The starting design is a 118-residue nanobody modelled against a lipocalin-like domain-containing protein from Tenacibaculum.

Target sequence: MKKLVLALFLGLLTFTVKAQEVETILTSGKWFIESIQEKGEEPELASNKTDEWLVFSKDGKVEENHFGDSKTFSWTYDKSKKMIKLSGDETIFHRVIEISESKLIIELVEDLENSDDNLMITYIK

Starting nanobody: QVQLQESGGGLVQPGGSLRLSCAASGFTFSKYRMSWVRQAPGEGREWVSSITHKDGRPYYADSVKGRFTIARDNVKNTLYLLMDSLKSDDTAVYYCARTRGEIIYLSWGQGTQVTVSS

The predicted pose of the binder on its target:
């Protein structure tokens, strides 16, 4: 009884830490676009990597900046789907493919039932 | 190689009109949202207008609504901005930009100068 309860408690704690780890990395600094890739194509490097960035904040806001022009969206993260939902004038879905301290790879999801036109985007810190 | 080439800028009096063009090459134009962005002297870049690729739906900054019209020609691979009722605050370099989805800027043109002065 005690060992089984302790194992479940540790499992829940580990799960919670992993969920916070993704959002902690997202909110840890500026993300600069590095490249895009259409399905079946070679990656294309972004033409301007230093003046175009995203900042996710823990208060649920994300700022997008293009050479000093900023727009703010709301964001949430769905761990079960690995999906970032950005809400502004339109709703945008970014599926997290890879995230680390220095790299974020997302799939821009335009049609949940058809991925043929989805774009892969790589960001770096 | 992706290329975006703006043209049609110039000097115009307040209340005047200009038509900007952006010739696009090196990518499948009809797959991308296209945008106009401007930069006044000493300022950051300001989004002006966008037009979607799927249904050609236009979007405008509040500062230009009712005065500017964005359009695209997917046969000629050309983006347009028709600017009416120009004001001195519209003085800027106007850039054509290729985007995908909402607000992912991928490539930029060299810009065309618009000057509104009496």
């Amino acid at each position: 009884m005690k060992k089984l309860v302790l194992a479940l408690f540790l499992g829940l704690l580990t799960f919670t830490v992993k969920a916070q780890e993704v959002e902690t990395i997202l909110t840890s600094g500026k993300w600069f676009i590095e490249s895009i890739q259409e399905k079946g194509e070679e990656p294309e490097l972004a033409s301007n990597k230093t003046d175009e960035w995203l900042v996710f904040s823990k208060d649920g806001k994300v700022e997008e900046n293009h050479f000093g022009d900023s727009k703010t969206f709301s964001w949430t993260y769905d761990k079960s789907k690995k999906m970032i939902k950005l809400s502004g004038d339109e709703t945008i879905f970014h599926r997290v493919i890879e995230i680390s301290e220095s790299k974020l790879i997302i799939e821009l999801v335009e049609d949940l039932e058809n991925s043929d036109d989805n774009l892969m985007i790589t960001y770096i810190k | 190689q992706v290329q975006l080439q703006e043209s049609g800028g110039g000097l115009v009096q307040p209340g005047g009109s200009l038509r900007l063009s952006c010739a696009a090459s090196g990518f499948t134009f009809s797959k991308y949202r296209m945008s106009w962005v401007r930069q006044a002297p000493g300022e950051g870049r300001e989004w002006v207008s966008s037009i979607t690729h799927k249904d050609g739906r236009p979007y405008y900054a509040d500062s230009v609504k009712g005065r500017f019209t964005i359009a695209r020609d997917n046969v000629k691979n050309t983006l347009y901005l028709l600017m009416d009722s120009l004001k001195s605050d519209d003085t800027a370099v106007y850039y054509c930009a290729r985007t995908r989805g909402e607000i992912i800027y991928l490539s930029w043109g060299q810009g065309t100068q618009v000057t509104v002065s009496s």

Every structure and binding verdict here comes from computation rather than experiment. Residues are numbered sequentially along each chain, not by an antibody scheme.

The nanobody's CDR3 loop lies across the target's strands. Its Ile103, Ile104, Tyr105 and Leu106 rest on target Phe73, Ile121, His66 and Ile36, respectively. Around them, binder Lys31, Arg33, Arg98 and Arg100 form salt bridges with target glutamates, while framework Arg45 and Trp108 lean on target Phe67. This is the first working design.

Trial 1 combines R100Y and Y105F, and the predicted binding verdict is neutral. Binder Tyr100 gives up arginine's salt bridge to target Glu110 but adds a hydrogen bond to the target's Leu119 backbone. Binder Phe105 gains packing against target Glu52 and Phe67. Gains and losses may cancel, and neither change is kept.

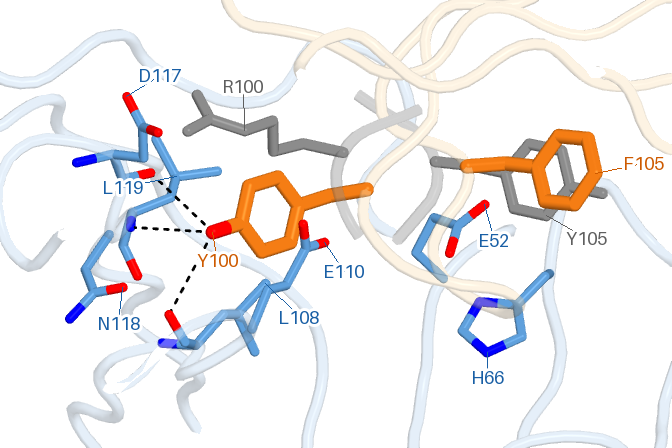
R100Y and Y105F, with old side chains in gray, new ones in orange and target residues, including Glu52, His66 and Glu110, in blue. Only one of the repeated predictions is pictured each time, with dashes for its possible hydrogen bonds; some don't hold up in repeat predictions, and the text doesn't count them.

Trial 2, I103G with Y105F, is predicted to enhance affinity over the working design. Binder Gly103 trades isoleucine's packing for a backbone hydrogen bond to target His66. Binder Phe105 again reaches target Phe67, and its backbone bonds to target Glu52. Removing bulk may let the loop settle, though neither change is tested alone here. Both are carried forward.

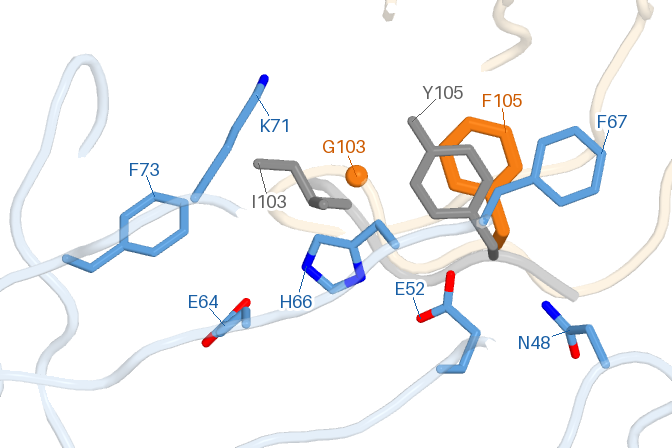
I103G and Y105F near target Glu52, His66, Phe67 and Phe73.

Introduced in trial 3, R100K produces a large gain in predicted binding. Lysine keeps the salt bridge to target Glu110 and the hydrogen bond to the target's Asp117 backbone, and now also packs against both residues. A slimmer side chain with the same charge seems to fit this acidic patch better. Lys100 joins the working design.

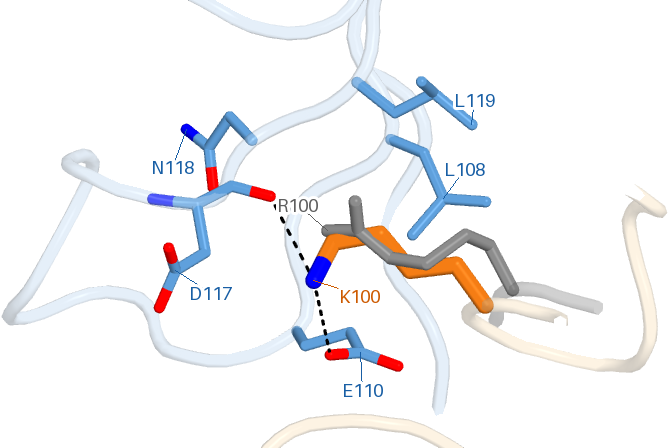
R100K beside target Glu110, Asp117 and Leu119.

Against this design, trial 4's K100R, E102L and F105Y variant loses heavily on computed affinity. The two reversions shed packing gained earlier, along with the backbone bond to target Glu52. Binder Leu102 still touches target Phe73 and Ile92 but lacks glutamate's hydrogen bond to target His94. Undoing the lysine probably contributes, and the working design stands.

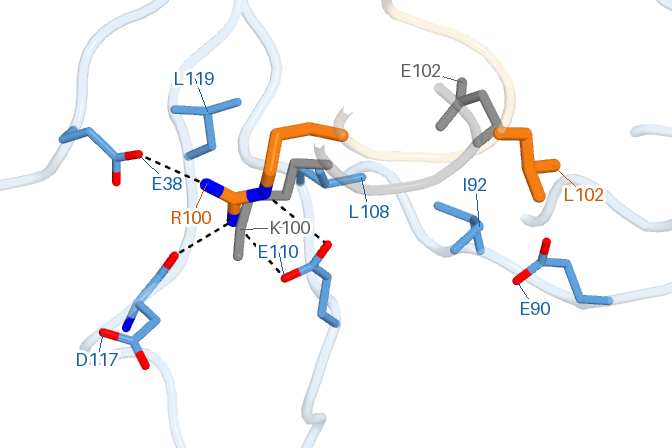
K100R and E102L with target Glu38, Glu90, Ile92 and Glu110.

For R33K, K100Y and F105Y in trial 5, the predicted verdict is strongly unfavorable. The variant has no reliable placement on the target, so its contacts cannot be read. The changes put at risk the salt bridges from binder Arg33 to target Glu90 and from binder Lys100 to target Glu110.

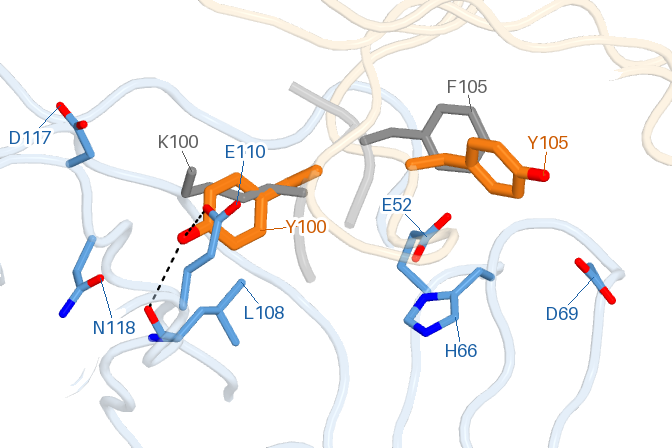
K100Y and F105Y with target Glu52, His66, Glu110 and Asp117.

In trial 6, Y32F, G103D and F105D are predicted to reduce affinity sharply. Again the binding geometry is uncertain. Two new carboxylates near target Glu52 could be repelled, and aspartate is a poor substitute for the ring that lay against target His66 and Phe67.

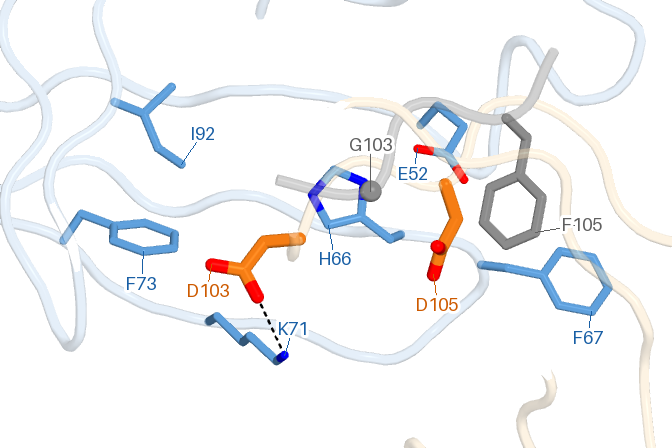
G103D and F105D with target Glu52, His66 and Phe67.

Trial 7 introduces G101R and E102L, producing a large loss in modelled binding. Binder Arg101 gains a salt bridge to target Glu64 but loses glycine's backbone bond to target Glu110. Binder Leu102 only grazes the surface, leaving target Phe73, Ile92 and His94. A new charge pair apparently cannot repay those losses.

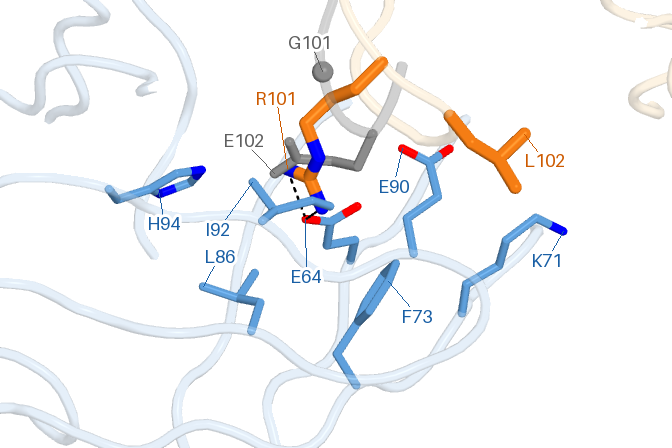
G101R and E102L among target Glu64, Phe73, Ile92 and His94.

The K100Y and I104W variant of trial 8 loses by a wide margin on predicted affinity. Both rings find extensive packing, and binder Trp104 hydrogen-bonds to target Tyr123. However, the nanobody moves, and its salt bridges to target Glu110 and Asp117 disappear. Added bulk seems a poor exchange for that anchoring.

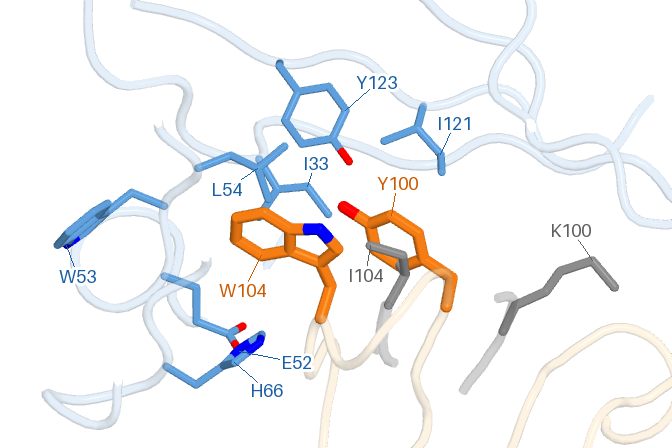
K100Y and I104W with target Ile33, Trp53, Ile121 and Tyr123.

Looking at I104P in trial 9's place would skip a step: trial 9 tests Y32R and F105N, for which the computed verdict is strongly unfavorable. No dependable complex emerges. Binder Tyr32 was only brushing target Glu38, whereas binder Phe105 was well packed, so losing the latter ring is a plausible but unproven cause.

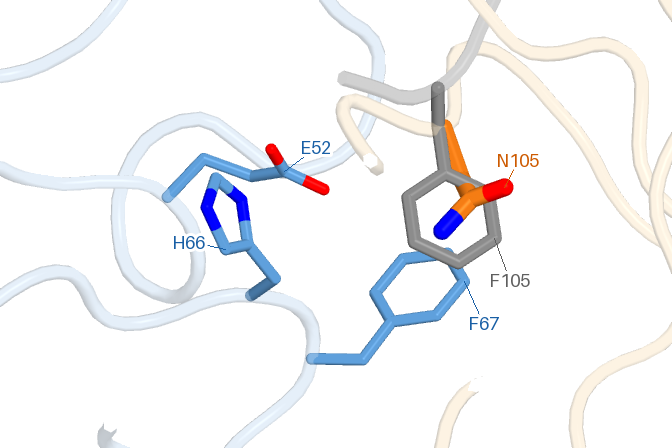
F105N beside target Glu52, His66 and Phe67.

Trial 10, I104P alone, is predicted to reduce affinity. Proline keeps isoleucine's partners and adds target Ile33 and Ile36. Elsewhere, binder Lys31 loses its salt bridge to target Asp117, and binder Arg33 switches from target Glu90 to Asp69. The rigid ring may fit locally while unsettling the rest of this interface, and isoleucine stays.

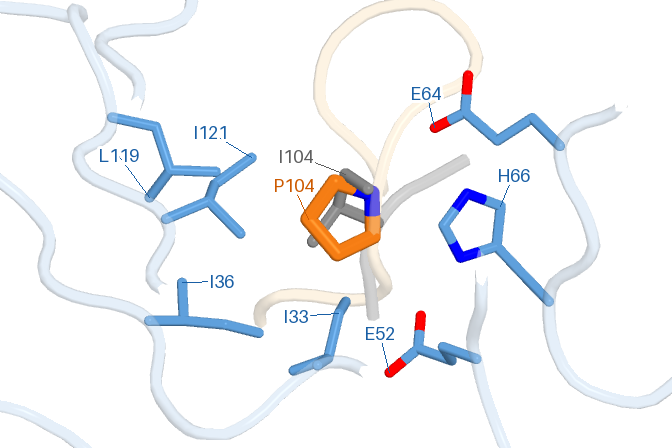
I104P among target Ile33, Ile36, His66, Leu119 and Ile121.

Introduced together in trial 11, G103N and L106M produce a large loss in predicted binding. Binder Asn103 gains packing and a backbone bond with target His66, while binder Met106 keeps target Ile36 but leaves target Leu119. These modest differences do not explain the size of the drop.

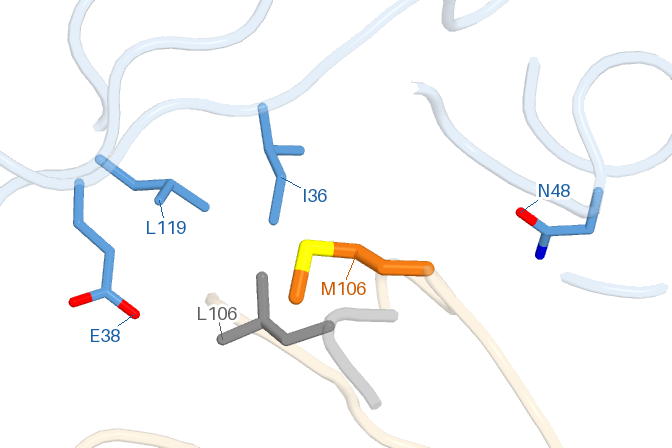
L106M near target Ile36, Glu38 and Leu119.

In trial 12, the P58T, E102Y and I104P variant wins on predicted affinity. Binder Tyr102 removes a negative charge beside target Glu64, packs broadly, and hydrogen-bonds to the backbones of target Glu64, Asp69 and Lys71. Binder Pro104 covers the same hydrophobic patch as in trial 10, and binder Thr58 makes no lasting contact. Since proline alone was a setback, its value may depend on its neighbors, with tyrosine the likelier helper. All three changes enter the working design.

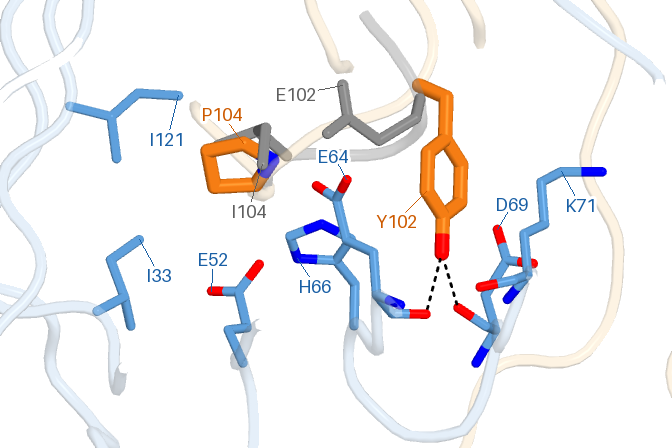
E102Y and I104P with target Ile33, Glu64, His66, Asp69 and Lys71.

For trial 13's R33Y and R57K, the modelled verdict is strongly unfavorable. The binder's arginines had paired with target Glu90 and Asp89, respectively. Neither replacement holds a contact, and the nanobody shifts, breaking the backbone bond between its Trp47 and target Phe67.

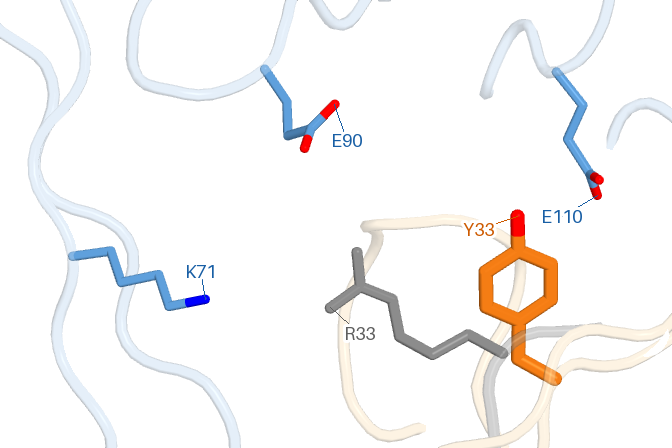
R33Y with target Lys71, Glu90 and Glu110.

G103I, in trial 14, is expected to reduce affinity greatly. Binder Gly103 only skims target Glu52, Glu64 and His66, yet restoring isoleucine leaves no trustworthy bound arrangement. Glycine probably supplies clearance or a backbone shape that this loop needs, so a residue with little contact can still matter.

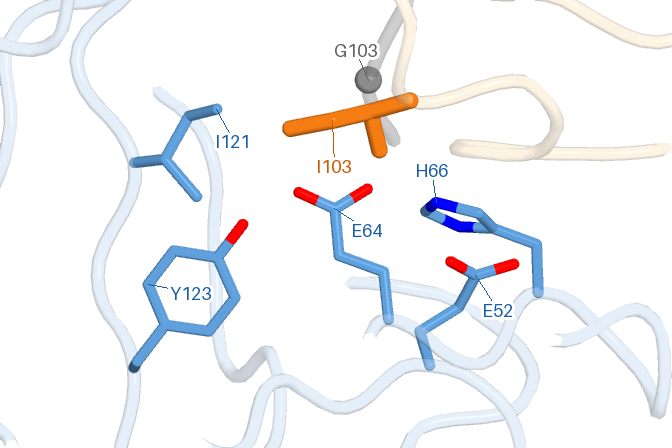
G103I near target Glu52, Glu64 and His66.

Trial 15 brings in Y32R, Y102F and G103E, producing a large loss in computed binding. The variant cannot be placed with confidence. Phenylalanine lacks tyrosine's hydrogen-bonding hydroxyl, and glutamate puts bulk and charge near target Glu52 and Glu64, but the individual effects cannot be separated.

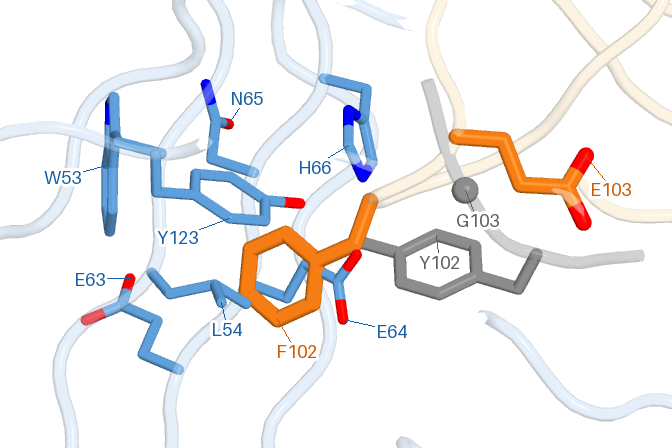
Y102F and G103E, laid onto the working design's pose, near target Glu64, Asn65 and His66.

Against the working design, the R33H variant of trial 16 loses heavily on predicted affinity. Histidine, shorter and mostly uncharged, drops the salt bridge to target Glu90. The nanobody shifts and its Trp47 loses the bond to target Phe67, as in trial 13. This suggests that binder Arg33 helps orient the whole domain, despite sitting near the like-charged target Lys71.

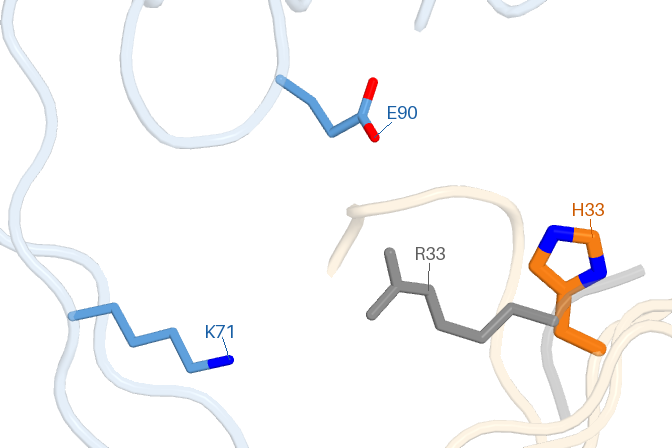
R33H beside target Lys71 and Glu90.

The best design overall is the one from trial 12, carrying P58T, R100K, E102Y, I103G, I104P and Y105F. Its interface is modelled with confidence, and it is predicted to bind far better than the start.

Final nanobody: QVQLQESGGGLVQPGGSLRLSCAASGFTFSKYRMSWVRQAPGEGREWVSSITHKDGRTYYADSVKGRFTIARDNVKNTLYLLMDSLKSDDTAVYYCARTKGYGPFLSWGQGTQVTVSS

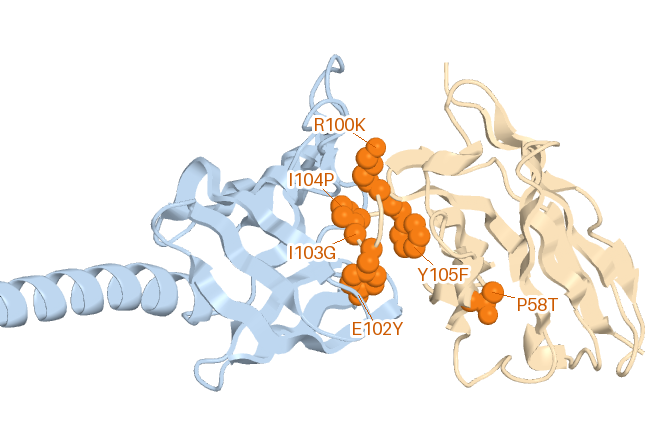
The final complex, with the target in pale blue, the binder in pale orange and side chains that differ from the start as orange spheres.

For this target, the predictions favor a closely fitted CDR3 ringed by positive charges. In the binder's loop, they favor Tyr102 for packing and hydrogen bonds to the target backbone, glycine at 103, and Phe105 against target His66 and Phe67. Binder Pro104 and Leu106 cover the hydrophobic patch around target Ile36 and Leu119, although proline is favored only in the company of Tyr102 and Thr58.

Around the loop, the favored pairings are binder Lys100 with target Glu110 and Asp117, binder Arg33 with target Glu90 and, less certainly, binder Arg57 with target Asp89. The predictions argue against replacing Arg33 or enlarging Gly103. Combined changes also caution against small polar residues at binder position 105, extra negative charge near target Glu52 and Glu64, and bulky rings that gain packing at the expense of salt bridges.